# Refining a nanobody against a bacterial SEC-C domain-containing protein

The target is a bacterial SEC-C domain-containing protein, or possibly one domain of it.

Target sequence: MAASDPCPCGRGERFGSCCGAMHAGAEAPTAERLMRARYSAFVVGDADFLLASWHPGTRPDASEFELEADTKWLRLLVEATELGGPFDQTGTVTFAAIGRTSEGRFEQREHSRFLRGGSTGWQYVDGDSMD

Starting nanobody: EVQLQASGGGLVQPGGSLRLSCAASGIRFRILSTSWYRQAPGKQREVVATIRSDGSTNYQDSVEGRFTISRDMAKNTVYLQMNSLKPEDTAVYFCNALTLGQGRVIYWGQGTQVTVSS

The predicted pose of the binder on its target:
Amino acid sequence: MAASDPCPCGRGERFGSCCGAMHAGAEAPTAERLMRARYSAFVVGDADFLLASWHPGTRPDASEFELEADTKWLRLLVEATELGGPFDQTGTVTFAAIGRTSEGRFEQREHSRFLRGGSTGWQYVDGDSMD
Amino acid sequence: EVQLQASGGGLVQPGGSLRLSCAASGIRFRILSTSWYRQAPGKQREVVATIRSDGSTNYQDSVEGRFTISRDMAKNTVYLQMNSLKPEDTAVYFCNALTLGQGRVIYWGQGTQVTVSS
């Protein structure tokens, strides 16, 4: 993905000045921005960013973790946030992501939890599926 | 911590049966599918059977009719019932789970040895 491509996270910015900057080492300023950067990492297959932005207490072992290759991610919709701002230590993001596999379109919804910290600024802890 | 625990391997005579278990723990997201793979010495790992969240299944041609994948939702465990075992079924058997989790992620379990001796 080129820096001048539209960012897949749907903020209306170019990838290089949006999620690509965080993949390259910039800290996420909010939990929502980290969530969007992690979504974009799934889109581009950046497993290193996903592991780096995972809270150490929930991070999978790199040798047992693999990104699924069949999915084309089509759209991200951030539906709600709770805390996760510049003065917060915790935050949540509720989102819907729309994708397609060889078996058709699907929608994936999650309520994700984040903690401030790490080299990425915020780290993903875990979440709940929202079907 | 996500863990997939594969068990139930062993030594069996040709024509015999084994039931493998893949117990998942630490996964807070819906499991979209669970697959059994096998790897014989000197061969590449190959998919044997898959069960999806809607209950649909898929089998490698060489095991269809002999192996059955099934699921116990209450125990969060997937089974591979292996009947009419042949020496060519000898391999280390692995399970993996495709899950949600902001994206779609695969977790691998440790293998269990199945040996079919003639």

The site spans helices, strands and loops of the target. It combines aromatic residues, including Phe42, Trp54, Phe65, Trp73 and Tyr124, with acidic ones such as Glu66, Glu68 and Asp131. The binder meets it mainly through CDR3, its third binding loop.

All structures and binding outcomes here are computed, not measured. Numbering runs sequentially along each chain, without an antibody scheme. Each mutant is made from the running best, initially the starting nanobody, and compared with it.

## 1. Val105His

State whether Val105His is predicted to be favourable or unfavourable for binding.

Result: Strongly unfavourable, so the starting design stays. Val105 in CDR3 rests against the target's Phe42 and Phe65, a natural match for a nonpolar side chain. With the larger, more polar histidine, this sequence has no reliably modelled placement, so contacts cannot establish the cause.

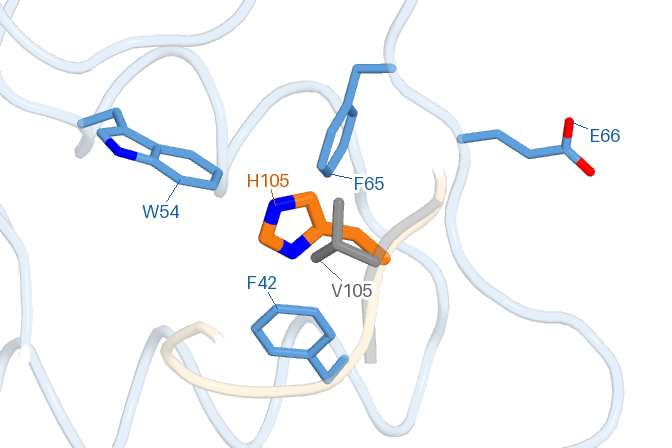
Val105His with target Phe42, Trp54, Phe65 and Glu66, showing the old side chain in gray, the new in orange and target residues in blue. The close-ups each come from a single predicted structure, whose polar contacts are dashed; the discussion ignores those that don't recur across predictions.

## 2. Gly101Asn

What is the predicted net effect of Gly101Asn on binding?

Result: A net gain, and Asn101 is carried forward. In CDR3, Gly101 only grazes the target's Phe42, Gln108, Glu110 and Tyr124. Asparagine adds a small polar side chain and a hydrogen bond to that tyrosine, which probably accounts for the improvement.

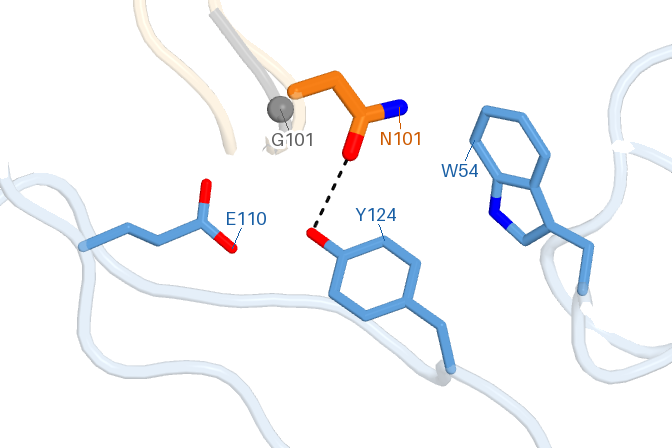
Gly101Asn with target Trp54, Glu110 and Tyr124.

## 3. Val105His

With binder Asn101 in place, say what Val105His is expected to do to the interaction.

Result: It loosens the predicted interaction greatly and is dropped. Replacing the valine that touches target Phe42 and Phe65 again leaves the binder's placement uncertain. Asn101 is evidently not enough to make the binder accommodate this histidine.

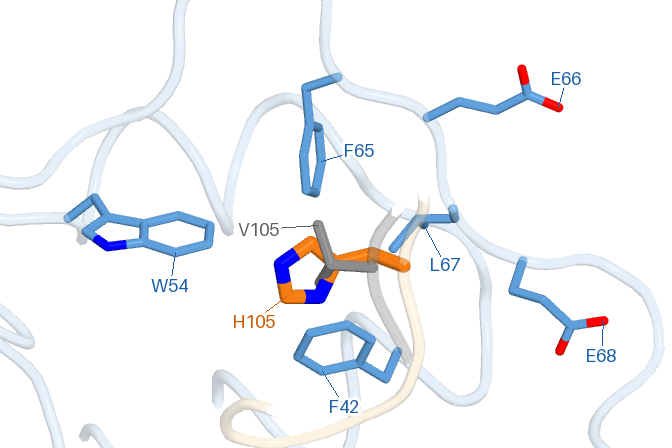
Val105His with target Phe42, Trp54, Phe65, Glu66, Leu67 and Glu68.

## 4. Ile106Phe

Is Ile106Phe favourable or unfavourable for predicted binding?

Result: Neither; it looks neutral, and isoleucine stays. At this CDR3 position, both residues hydrogen-bond backbone to backbone with target Glu66 and lie against Glu66 and Glu68. A backbone bond needs no particular side chain, which may explain the tolerance. Binder Gln102 also gains contact with target Phe42, without evident benefit.

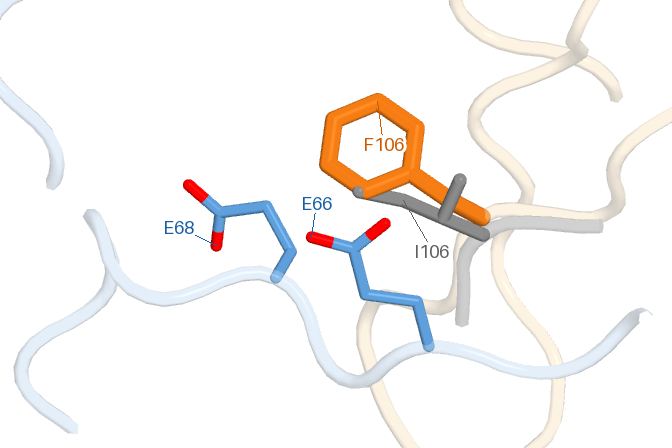
Ile106Phe with target Glu66 and Glu68.

## 5. Arg104Phe

What is the net effect on modelled binding when the running best takes Arg104Phe?

Result: A large net loss, so arginine stays. Arg104 in CDR3 lies against the target's Glu68, Thr71, Trp73 and Phe106, forming a salt bridge to Glu68 and a hydrogen bond to Thr71. Phenylalanine preserves the packing and a backbone bond to Glu68 but loses those polar links, suggesting that bulk alone is insufficient. Binder Arg28 also loses its salt bridge to target Asp128.

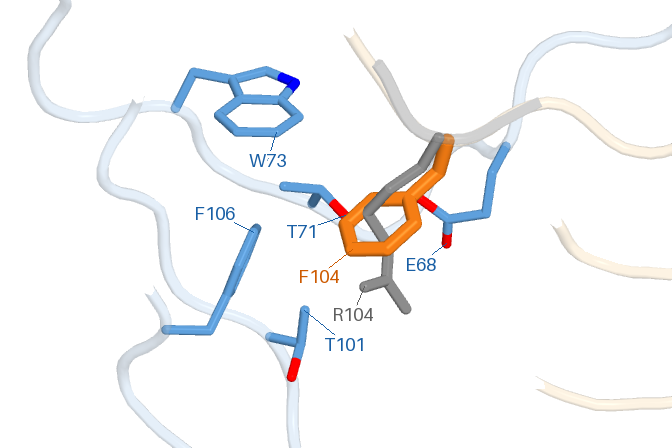
Arg104Phe with target Glu68, Thr71, Trp73, Thr101 and Phe106.

## 6. Leu100Ile + Arg104Ala + Tyr107Lys

Say what these swaps do to the predicted interaction.

Result: They loosen it sharply and are discarded. Beforehand, binder Leu100 touches target Gln108, and binder Tyr107 touches target Pro60. The mutant yields no dependable complex. Alanine removes most of the binder's well-connected Arg104 side chain, a plausible cause, although any of these CDR3 swaps could contribute.

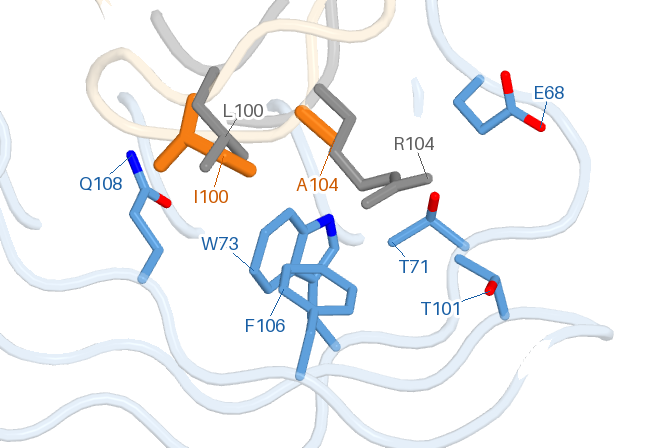
Arg104Ala + Leu100Ile with target Glu68, Thr71, Trp73, Thr101, Phe106 and Gln108.

## 7. Arg30Ile

State whether Arg30Ile is expected to favour binding.

Result: It looks neutral and is not kept. Arg30 in CDR1 only brushes target Asp131, so there is probably little to lose by removing its charge. Isoleucine settles against target Ser129, and binder Trp108 gains packing with target Glu64, with no clear advantage.

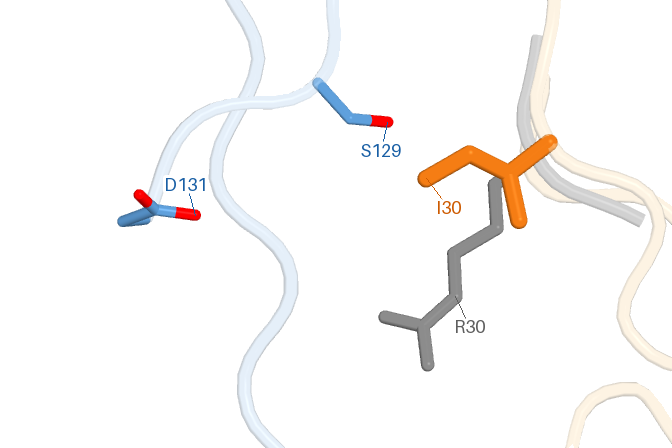
Arg30Ile with target Ser129 and Asp131.

## 8. Leu98Pro + Leu100Met + Gln102Val

What net effect on binding is predicted for this mutant?

Result: A large net loss, leaving the running best unchanged. In CDR3, Leu98 and Leu100 touch target Glu68 and Gln108 respectively. Binder Gln102 hydrogen-bonds to the target's Arg38 and Ser112 while nestling against Phe95 and Tyr124. Valine's side chain cannot form those bonds, and proline may distort the loop, but there is no trustworthy modelled complex to check either explanation.

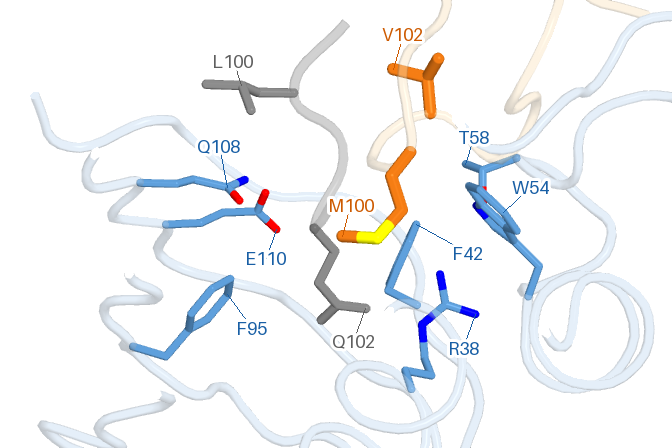
Gln102Val + Leu100Met, overlaid on the earlier design's pose, with target Arg38, Phe42, Trp54, Thr58, Phe95, Gln108 and Glu110.

## 9. Ile106His

Say what Ile106His does to the modelled interaction.

Result: It loosens the interaction and is dropped. Histidine retains the backbone bond to target Glu66 and the packing against Glu66 and Glu68, while binder Gln102 gains contact with target Phe42. The neutral phenylalanine swap does the same, so contacts do not explain the loss. The position may prefer a nonpolar side chain.

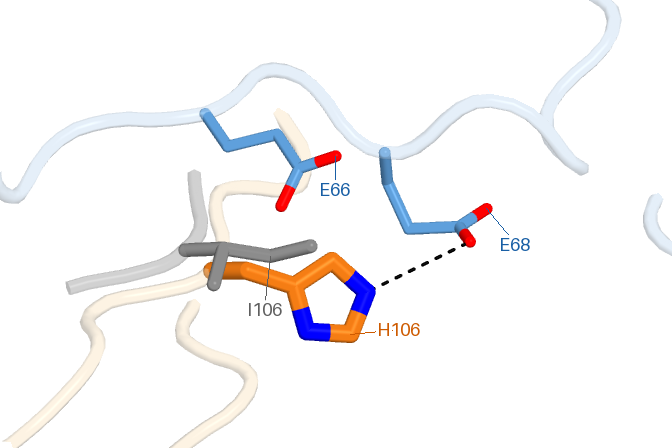
Ile106His with target Glu66 and Glu68.

## 10. Asn101Pro + Gly103Leu + Arg104Phe

Are these swaps predicted to be favourable or unfavourable for binding?

Result: Strongly unfavourable, and none is kept. The binder cannot be placed with confidence. Proline removes the asparagine that bonds to target Tyr124, and leucine may crowd the spot where glycine skims target Phe42, Trp73 and Gln108. Arg104Phe is very costly alone, so the other CDR3 swaps cannot be judged separately.

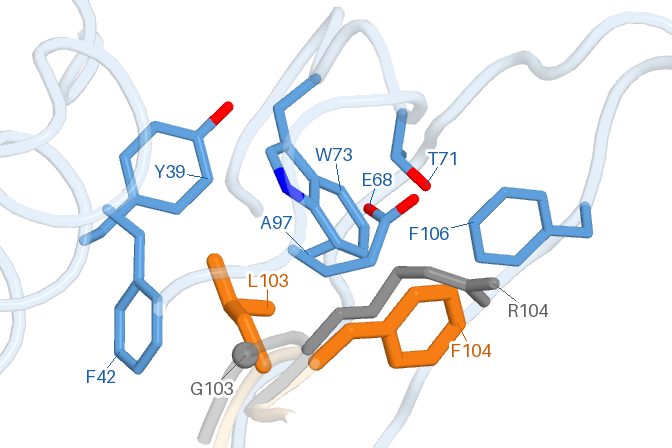
Arg104Phe + Gly103Leu with target Tyr39, Phe42, Glu68, Thr71, Trp73, Ala97 and Phe106.

## 11. Asn101His + Gln102Asn + Ile106Val + Tyr107Phe

What is the net effect of this combination on computed binding?

Result: A large net loss, so the running best stands. Binder His101 lies against target Trp54 and Tyr124 but lacks asparagine's hydrogen bond. Binder Asn102 keeps glutamine's hydrogen bonds while losing its packing against target Arg38, and the binder's Val106 and Phe107 retain their predecessors' contacts. Elsewhere, binder Glu1 approaches the like-charged target Glu64, and binder Arg28 loses its bridge to target Asp128. Several small costs may be adding up.

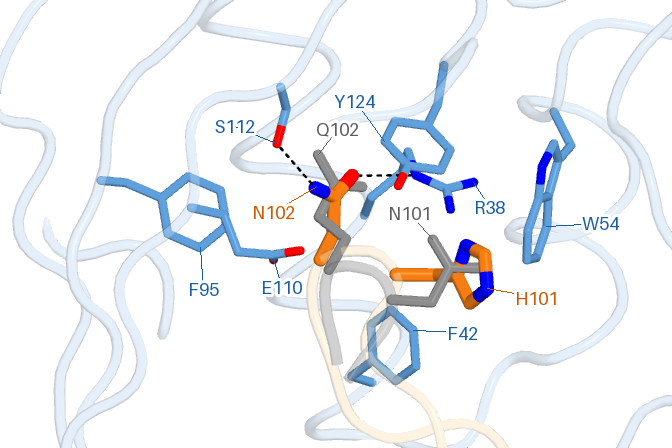
Gln102Asn + Asn101His with target Arg38, Phe42, Trp54, Phe95, Glu110, Ser112 and Tyr124.

## 12. Arg30Gln + Leu100Ala + Ile106Phe

Say what these swaps are expected to do to the interaction.

Result: They tighten the predicted interaction and are all carried forward. Binder Gln30 gains a backbone hydrogen bond to target Ser129, the smaller Ala100 still reaches target Gln108, and binder Phe106 keeps isoleucine's contacts. In CDR1, Arg28 and Phe29 gain packing against target Asp126, with Phe29 also meeting target Tyr124.

Binder Arg104 loses its salt bridge to target Glu68 and its contacts with Thr71, and now bonds to target Gln108. A closer CDR1 fit may explain the gain, but no single swap can be credited.

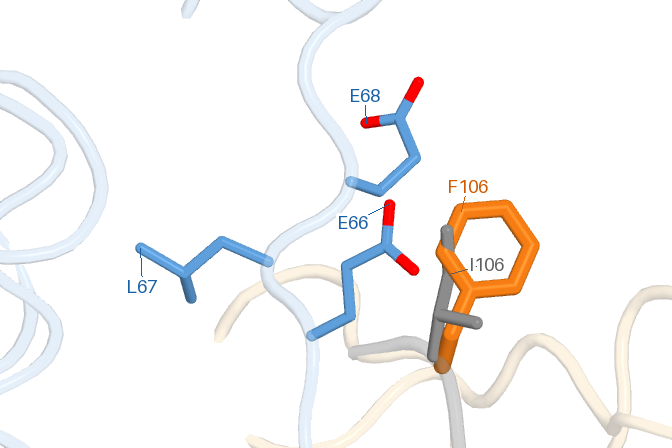
Ile106Phe with target Glu66, Leu67 and Glu68.

## 13. Gln30Arg + Leu98Ser + Arg104Leu + Tyr107Lys

State whether this combination is favourable or unfavourable for modelled binding.

Result: Strongly unfavourable, and it is discarded. The binder sits differently, with its residue 98 moving from target Glu68 to Ser129. Its Arg30, Leu104 and Lys107 find no consistent partners, giving up links to target Ser129, the Glu68 and Trp73 region, and Pro60 respectively. Losing binder Arg104 may contribute to the shift.

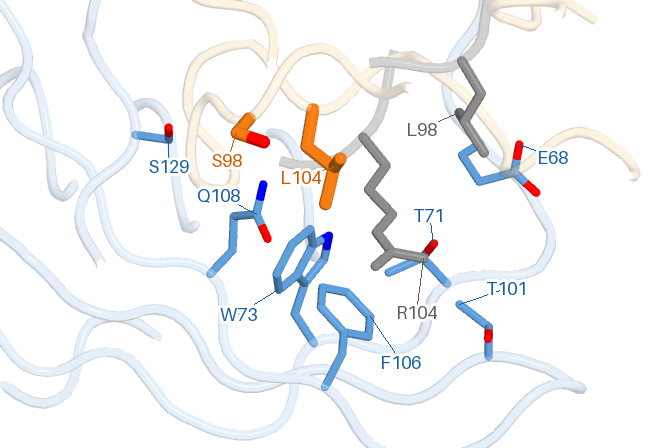
Arg104Leu + Leu98Ser with target Glu68, Thr71, Trp73, Thr101, Phe106, Gln108 and Ser129.

## 14. Arg28Tyr + Ser53Arg + Thr99Val + Val105His

What is the predicted net effect on binding when the running best takes these swaps?

Result: A net gain, making this the running best. In CDR1, Tyr28 gives up salt bridges to target Asp126 and Asp128, but removes a like charge near target Arg113 and hydrogen-bonds to target Trp54. In CDR2, Arg53 forms a salt bridge to target Asp131 where serine has no steady partner. Binder Gln30 also bonds to that aspartate, while binder Phe29 loses its packing.

In CDR3, position 99 makes no lasting contact either way. His105 extends valine's packing on target Phe42 and Phe65 to Trp54 and Leu67. Since this swap is very costly alone in earlier backgrounds, its fit apparently depends on the surrounding sequence.

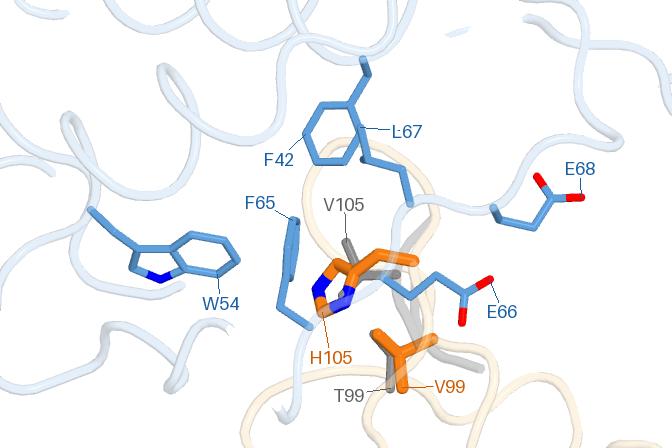
Val105His + Thr99Val with target Phe42, Trp54, Phe65, Glu66, Leu67 and Glu68.

## 15. Tyr28Arg + Arg104Phe + His105Val + Phe106Ile

Say what this combination does to the computed interaction.

Result: It loosens it greatly and is dropped. Binder Arg28 loses tyrosine's bond to target Trp54 and returns a positive charge beside target Arg113. Binder Phe104 lacks arginine's bond to target Gln108, and Val105 no longer reaches target Trp54 or Leu67. Binder Ile106 keeps the same contacts. The binder's Ala100 and Gly103 also lose links to target Gln108, as does its Gln30 to target Asp131, so the cost is probably shared.

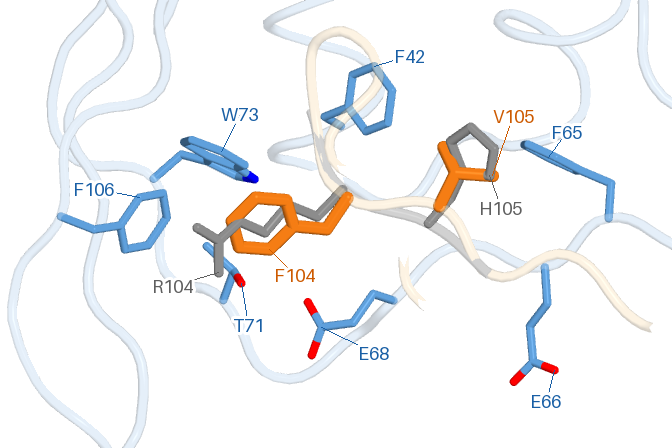
Arg104Phe + His105Val with target Phe42, Phe65, Glu66, Glu68, Thr71, Trp73 and Phe106.

## What this target wants from a binder

Mutant 14 is the overall best, with a confidently modelled interface and far better predicted binding than the start. It carries Arg28Tyr + Arg30Gln + Ser53Arg + Thr99Val + Leu100Ala + Gly101Asn + Val105His + Ile106Phe.

Final sequence: EVQLQASGGGLVQPGGSLRLSCAASGIYFQILSTSWYRQAPGKQREVVATIRRDGSTNYQDSVEGRFTISRDMAKNTVYLQMNSLKPEDTAVYFCNALVANQGRHFYWGQGTQVTVSS

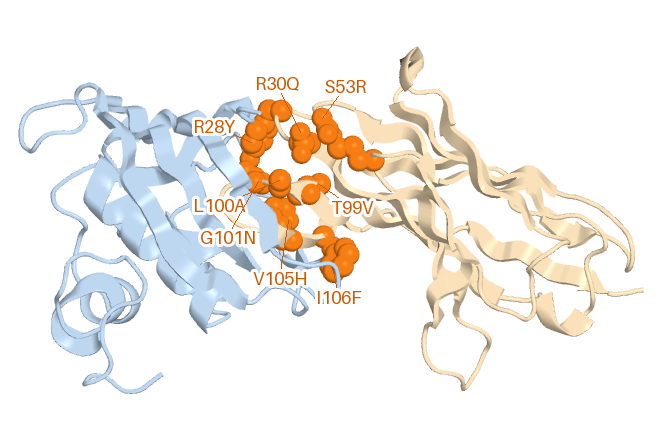
The whole final complex, with the target pale blue, the binder pale orange and side chains that differ from the start as orange spheres.

The predictions favour a binder whose backbone at 104, 106 and 108 pairs with target Glu68, Glu66 and Glu64. They also favour CDR3 side chains that hydrogen-bond among the target's aromatics: Asn101 to target Tyr124, Gln102 to target Arg38 and Ser112, and Arg104 to a polar partner near target Trp73. Binder position 106 accepts isoleucine or phenylalanine. Outside CDR3, the best design pairs Arg52 and Arg53 with target Glu103 and Asp131, and Tyr28 with target Trp54, although their individual contributions are unresolved.

The predictions discourage replacing binder Arg104 with a nonpolar residue or putting histidine at 106. CDR3 prolines, a shorter residue at 102 and bulk at 103 are suspect, but appear only in combinations. Binder position 105 needs to fit against target Phe42 and Phe65: valine does so in several backgrounds, whereas histidine is favoured only alongside other swaps.